The target is the MHD domain of SH3-containing GRB2-like protein 3-interacting protein 1 from Pongo abelii. The site lies mostly on beta strands, with two loop residues alongside, and mixes nonpolar and charged side chains.

Target sequence: TLPVAAAFTETVNAYFKGADPSKCIVKITGEMVLSFPAGITRHFANNPSPAALTFRVINFSRLEHVLPNPQLLCCDNTQNDANTKEFWVNMPNLMTHLKKVSEQKPQATYYNVDMLKYQVSAQGIQSTPLNLAVNWRCEPSSTDLRIDYKYNTDAMTTAVALNNVQFLVPIDGGVTKLQAVLPPAVRNAEQQRILWKIPDISQKSENGGVGSLLARFQLSEGPSKPSPLVVQFTSEGSTLSGCDIELVGAGYRFSLIKKRFAAGKYLAD

The starting binder is a nanobody (VHH): DVQLQESGGGLVQAGGSLRLSCAASGSTGGIEMMGWWRQAPGKEREFVARILASGRTKLADSVKGRFTISIDSAENTLALQMNRLKPEDTAVYYCFAIKYWLYWGQGTQVTVSS

Co-folded model of the target and the binder:
């Protein structure tokens, strides 16, 4: 059997308004990519009638606006199973595509081929892996900031750590002193922002990943006008959609199914 | 608002002890956390210890086993008992409190001579 890898890569975009969870706006997008080892082009050249590549996407019901690759994927539109969807690969088109990319990147060990793009149904703050609430107190000579965060396993298929979590906070008003930061933040005066870094947030974190970031700024030209803060993180080993993939029939095997998600436009104010 | 006043700083020989106090006044009901930071000359501020309203404590690794944090709830007074002091403990020590927002004291100087 020929090895194939699959990867689900999902992006969560979120906006949190103050401390009001009912105003959280979430958009989750994703893609599924198949990866073929570089030797597959020689195999296809030596075996011009290869086995059909057919796969089934599991937990399909949460996917919206699904865009199968129009040159490569076919499916049966009369299928009534809302939770699974079967796709067949147009093998002549796949073989032509892989030949082209092998000529463009002859040193590559794998060729990635986009198969599906999709959105994931989301239900506000319930669908965000890191819930945020933000409060500002802006006065002419000082500004206080409180960011509350909560790790949310209910947004994930499998509980995984959020890695390299960063909170980037722009602050105007001529910051003259960062009087208090709990925990400590790094100030970038040139870019007029501060940064908190948390290596990992997970259920193993203090208080199960529930915490607060607090700062007080002294200002020469206040009051500050809050801008949205930005949060970044990545995660491996899970999806927000719950999607998975199985091969149908013979000829191929999955050598790896990789799942990951990351923050996209992840804002609070 | 919460007002914080530190006391108990001073000069001490290495190996000695000091006890810092922080009196909280003003609207002190509902304080979530109190604790201590320190800042040595030319260095960034460093977390020292904190105590939650529940009584649970956390200390920085650099002071574990040597410092103890406590609170007298009857007098709203935070204490930091510092034993086996080292020259690297020399710093201005700041009391902080969290009652939704973050509040700081003015600091008290601790100097540990070798």

Residues are numbered sequentially along each chain, not by an antibody scheme. All structures and effects on binding here are computed estimates, and none has been measured. Every substitution is in the binder, and each candidate is compared with the parent sequence, the best design up to that point.

## Candidate 1

With Y100G+L102R+Y103R, the binder is predicted to grip the target far worse. No reliable pose emerges. In the parent's CDR3, Y100 lies against target N135 and R146, L102 covers the nonpolar patch of target A180, V181, L182 and L214, and Y103 grazes target R137. Removing a ring and bringing charge to that patch are both plausible costs.

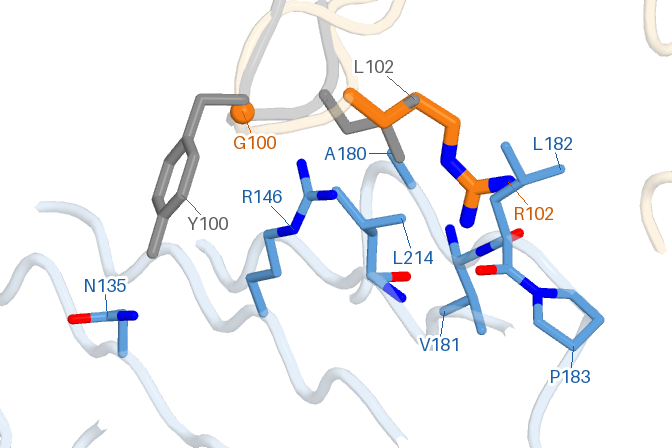
L102R and Y100G overlaid on the parent pose near target N135, R146, L182 and L214, with old side chains gray, new ones orange and target residues blue. The close-ups each come from a single predicted structure, whose polar contacts are dashed; a bond that most other predictions lack is treated as absent in the text.

## Candidate 2

The expected effect of E32W+W101D is to weaken binding sharply. The complex cannot be modelled with confidence. In the parent, CDR1 residue E32 forms a salt bridge with target R146, and W101 spreads across target N135, W136, R137, D144, L145 and R146. Tryptophan at 32 cannot supply the charge, and aspartate at 101 is too small to cover that surface.

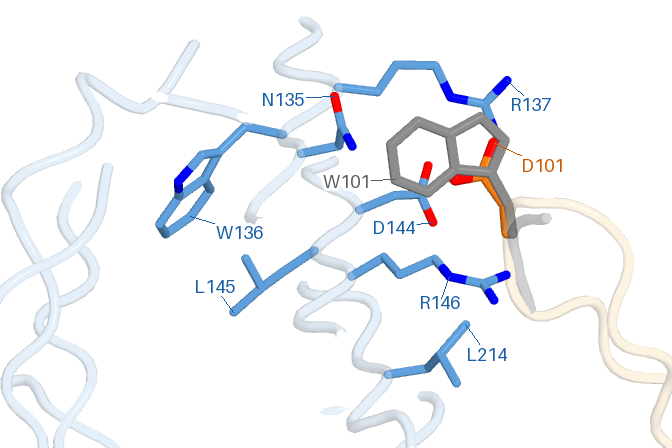
W101D overlaid on the parent pose, among target N135 to R137 and D144 to R146.

## Candidate 3

Predicted affinity after R50I+W101Y is greatly reduced. The placement of the binder becomes uncertain. Isoleucine cannot maintain the salt bridge from R50, in CDR2, to target E206. Tyrosine keeps position 101 aromatic but is smaller than tryptophan, so either change could be responsible.

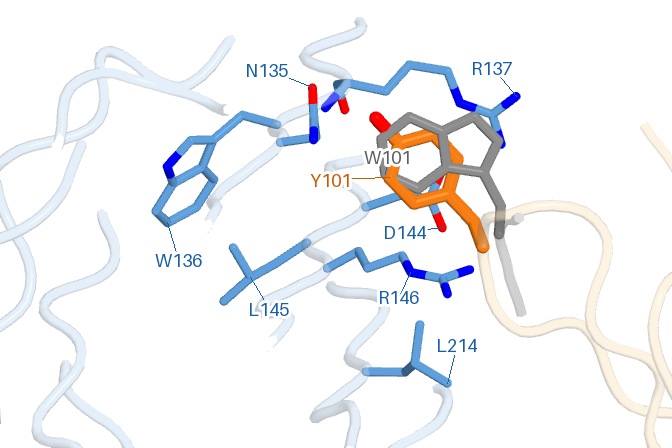
W101Y beside target N135 to R137 and D144 to R146.

## Candidate 4

In the model, M33Y+W101Q+L102N hurts binding badly. No dependable pose results. The parent's M33 only brushes target L182, so the likelier cause is the replacement of two well-packed hydrophobic residues, W101 and L102, with polar amides.

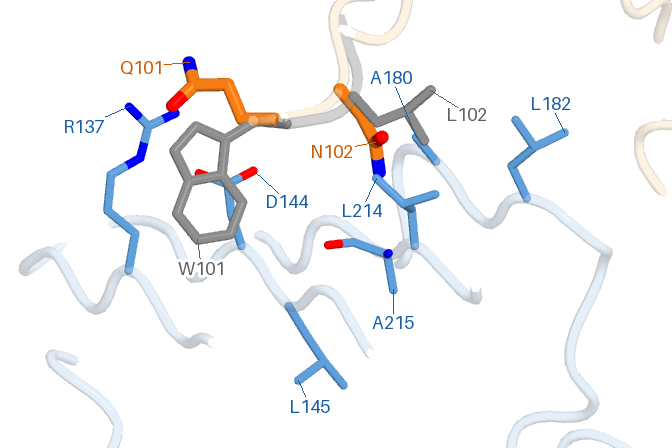
W101Q and L102N overlaid on the parent pose near target R137, D144, L182 and L214.

## Candidate 5

The T57V+Y100F variant is predicted to associate more readily than the parent sequence. F100 gives up the tyrosine's hydrogen bond to target N135 but still rests against N135 and R146, keeping the backbone hydrogen bond to R146. The hydroxyl therefore seems dispensable. Position 57, in CDR2, makes no lasting contact before or after, and binder I98 loses touch with target L182. These contacts do not explain the gain. Both substitutions are carried forward.

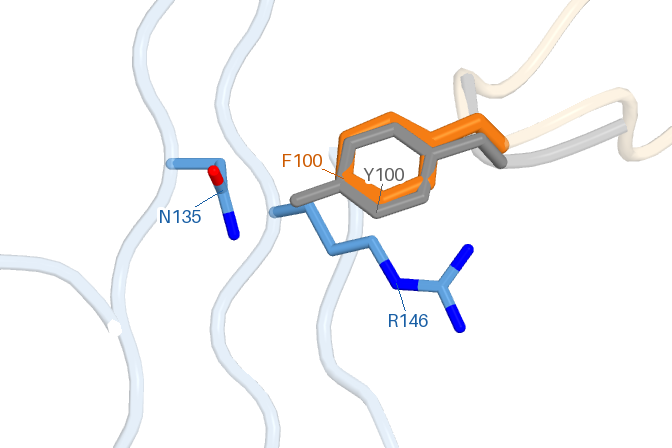
Y100F beside target N135 and R146.

## Candidate 6

With E32L+I98H+Y103Q, the modelled grip on the target is much worse. The binder has no well-defined position. Leucine cannot replace E32's salt bridge to target R146, and histidine brings polarity to where I98 meets target L214. Y103 has only a glancing contact to lose, with target R137.

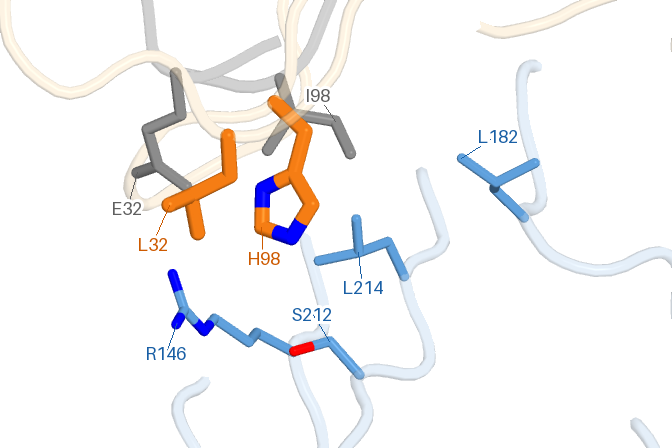
I98H and E32L near target R146, L182, S212 and L214.

## Candidate 7

K58R+F96A+F100Y is expected to weaken binding. In CDR2, R58 retains the salt bridge to target E206 but not the lysine's packing against it. In CDR3, A96 no longer reaches target L182 as the phenylalanine does. Y100 recovers its hydrogen bond to target N135, and binder I98 regains L182, but these apparently do not make up for the lost packing.

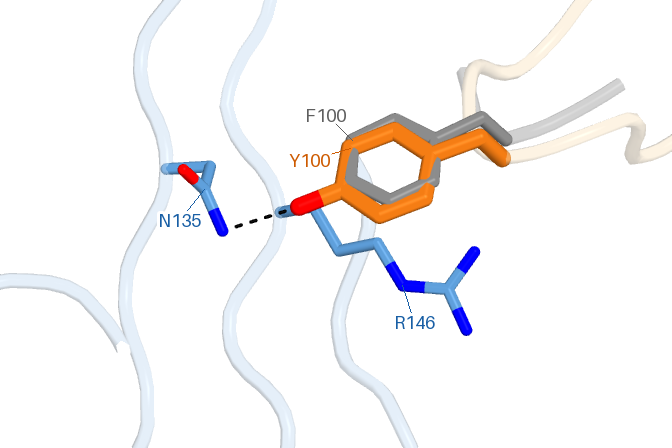
F100Y beside target N135 and R146.

## Candidate 8

Computed affinity after F100L+W101N falls steeply. The model offers no trustworthy pose. Both rings that flank target N135 and R146 are gone, and leucine and asparagine probably cannot reproduce their broad, flat contact.

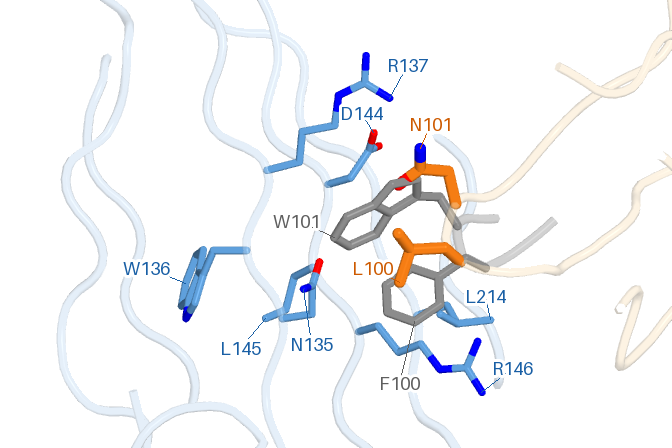
W101N and F100L among target N135 to R137 and D144 to R146.

## Candidate 9

W101F+L102D+Y103N is predicted to hurt binding severely. The pose is unresolved. Phenylalanine offers less surface than W101, and asparagine replaces a marginal contact with target R137. Aspartate at 102 would put a charge against target L182 and L214, where shedding its water is likely to be costly.

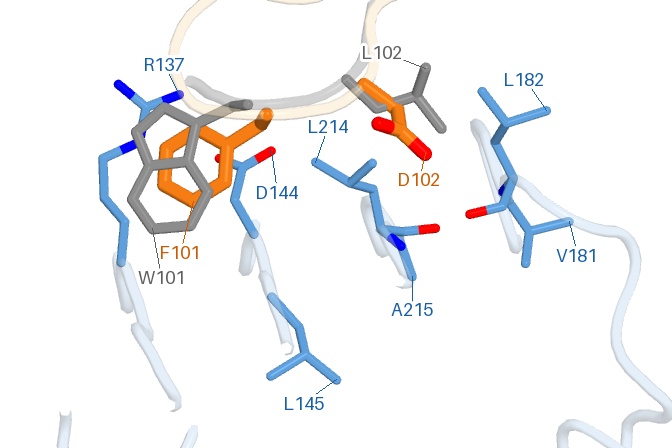
W101F and L102D overlaid on the parent pose near target R137, D144, L182 and L214.

## Candidate 10

The F96L+L102Q variant is expected to associate far less readily than the parent sequence. It cannot be placed reliably, even though W101 is intact. F96 and L102 both lean on target L182 in the parent, so shrinking one and making the other polar suggests that this nonpolar patch matters in its own right.

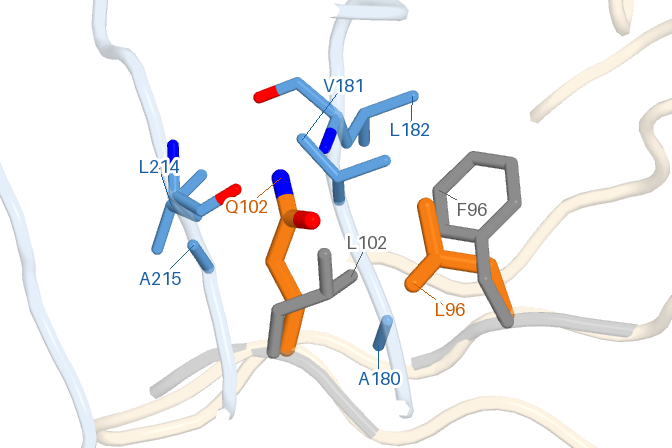
L102Q and F96L overlaid on the parent pose near target A180, V181, L182 and L214.

## Candidate 11

With F100D+W101K+Y103G, the predicted hold on the target is far weaker. No credible pose is found. Charged side chains replace the rings around target N135 and R146, and glycine removes the light touch on target R137. Aspartate could in principle pair with R146, and lysine with target D144, but nothing suggests that such pairs can stand in for the packing.

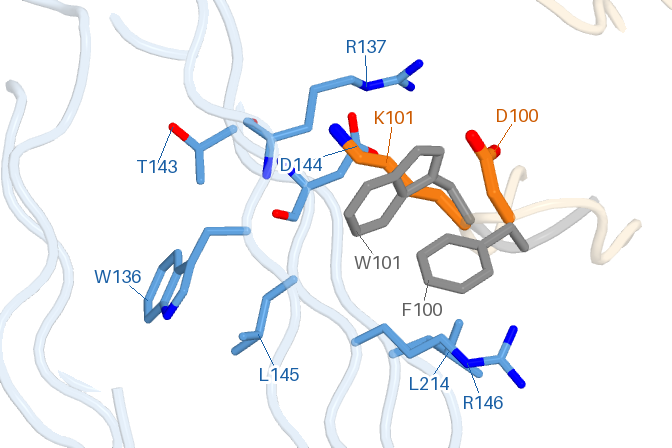
W101K and F100D overlaid on the parent pose near target R137, D144, L145 and R146.

## Candidate 12

The modelled effect of F96Y+F100Y+W101Q is a large weakening of binding. The binder's position is uncertain. Y100 is compatible with a bound pose in the starting design, so suspicion falls on the loss of W101's broad contact or on the hydroxyl that Y96 adds near target L182.

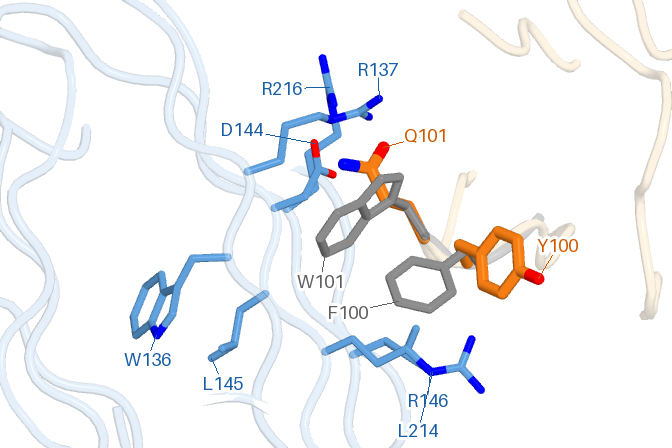
W101Q and F100Y overlaid on the parent pose near target W136, R137, D144 and R146.

## Candidate 13

Expected affinity after E32Q+F96I+I98D is much lower. A pose survives, in which Q32 has no hold on target R146 and I96 none on target L182. D98 forms its own salt bridge with R146, in place of the isoleucine's contact with target L214. The relocated ion pair apparently does not repay the nonpolar contacts lost.

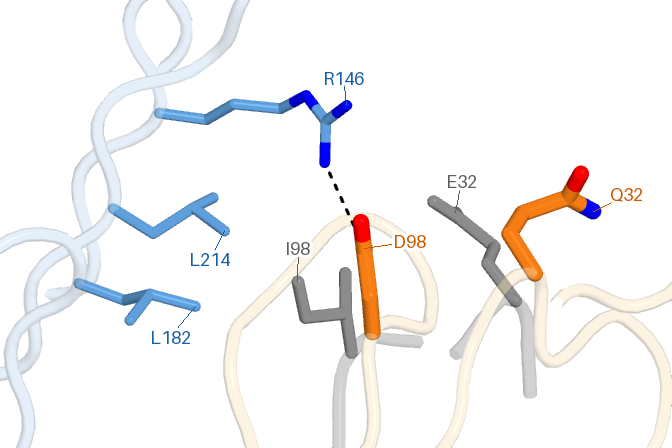
I98D and E32Q near target R146, L182 and L214.

## Candidate 14

By the prediction, K58L+I98A+F100K hurts binding greatly. L58 loses target E206, and A98 scarcely reaches target L214. K100 keeps the contact with target N135 and the backbone hydrogen bond to R146, but no longer lies against R146, perhaps because the two charges repel.

Elsewhere, binder W37 gains target V181 as L102 loses it, and K99 adds a backbone hydrogen bond to target R146. Framework R45 also comes close to the like-charged target K177.

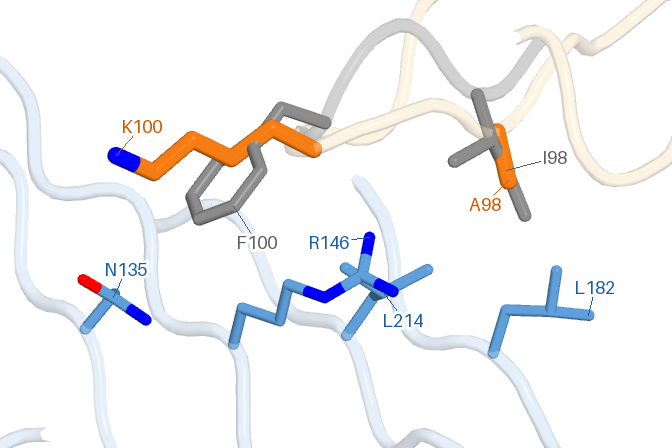
F100K and I98A near target N135, R146, L182 and L214.

## Candidate 15

The L52R+R56A+L102M variant is predicted to associate more readily than the parent sequence. In CDR2, where L52 makes no lasting contact, R52 lies against target E206 and forms a salt bridge with it, while A56 just grazes E206. M102 keeps target A180 and L214, trades V181 and L182 for A215, and adds a backbone hydrogen bond to target R216.

Binder F47 and I98 pick up target L182, and D1 loses its salt bridge to target R137. The new ion pair and the flexible, still nonpolar methionine may both contribute. All three substitutions are carried forward.

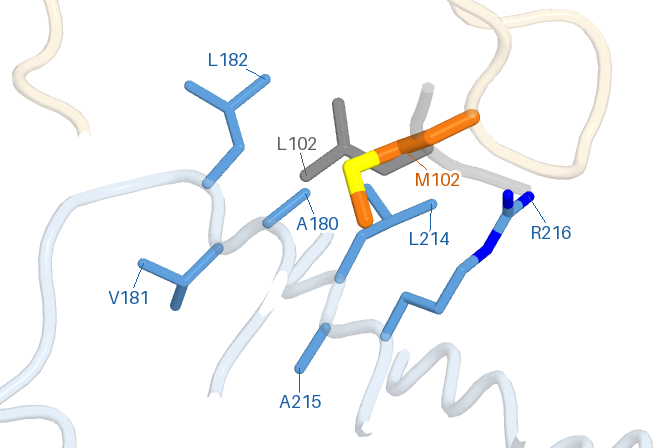
L102M among target A180, V181, L182, L214, A215 and R216.

## Candidate 16

With F100Q+W101E, the binder is expected to grip far worse. It has no reliable pose. Two polar side chains replace the rings against target N135 and R146, and glutamate would also sit near the like-charged target D144. The added contact with target E206 is seemingly not enough to compensate.

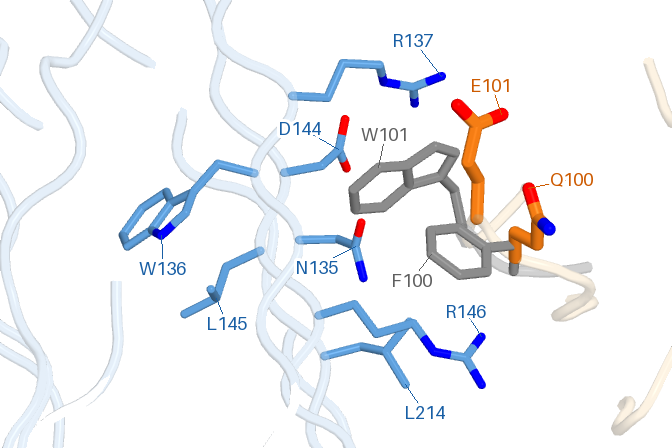
W101E and F100Q overlaid on the parent pose, among target N135 to R137 and D144 to R146.

## Candidate 17

A53P+I98V+K99P is predicted to strengthen binding. V98 keeps target L214 but lets go of L182, which binder W37 and M102 now contact. P99 brushes target R146, where the lysine has no lasting contact, and position 53 stays clear of the target. The prolines may stiffen CDR2 and CDR3 in their bound shapes, but the contacts alone do not account for the gain. All three substitutions are kept.

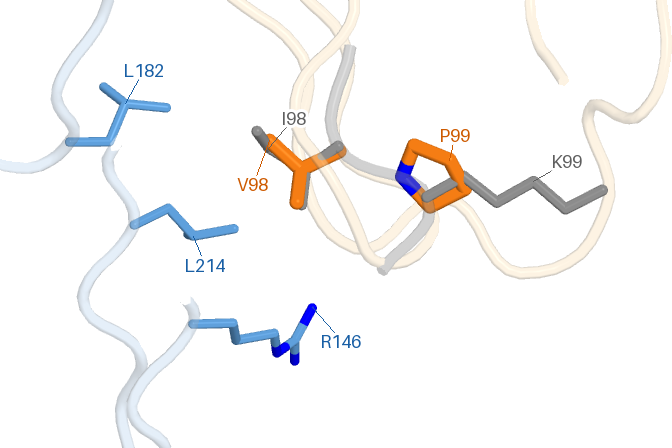
I98V and K99P near target R146, L182 and L214.

## The best design

Candidate 17 is the best overall, with a confidently modelled interface and far better predicted binding than the start. It carries L52R+A53P+R56A+T57V+I98V+K99P+Y100F+L102M.

Final sequence: DVQLQESGGGLVQAGGSLRLSCAASGSTGGIEMMGWWRQAPGKEREFVARIRPSGAVKLADSVKGRFTISIDSAENTLALQMNRLKPEDTAVYYCFAVPFWMYWGQGTQVTVSS

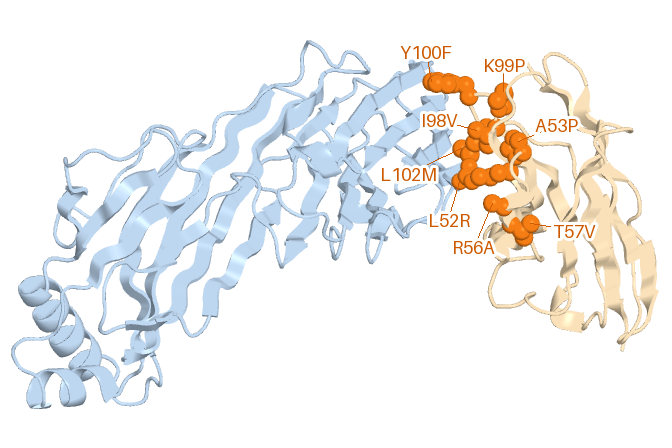
The whole final complex, with the target pale blue, the binder pale orange and side chains that differ from the start as orange spheres.

## What this target wants

The predictions favor two CDR3 rings, F100 and W101, over the target strands bearing N135 and R146, with a backbone hydrogen bond from position 100 to R146. Every candidate that replaces W101 loses its pose, even with another aromatic there, although each carries other substitutions too.

Against the target patch of A180, V181, L182 and L214, the predictions favor nonpolar side chains: phenylalanine at binder position 96, valine or isoleucine at 98, and methionine or leucine at 102. Framework W37, F47 and W104 extend that cover. Charge is favored where it has a partner, with binder E32 facing target R146, and binder R50 and R52 facing target E206.

The changes to avoid, judging from combined substitutions, are replacing W101, removing the ring at 96 or 100, putting polar or charged residues at 98 or 102, and giving up the salt bridges to target R146 and E206.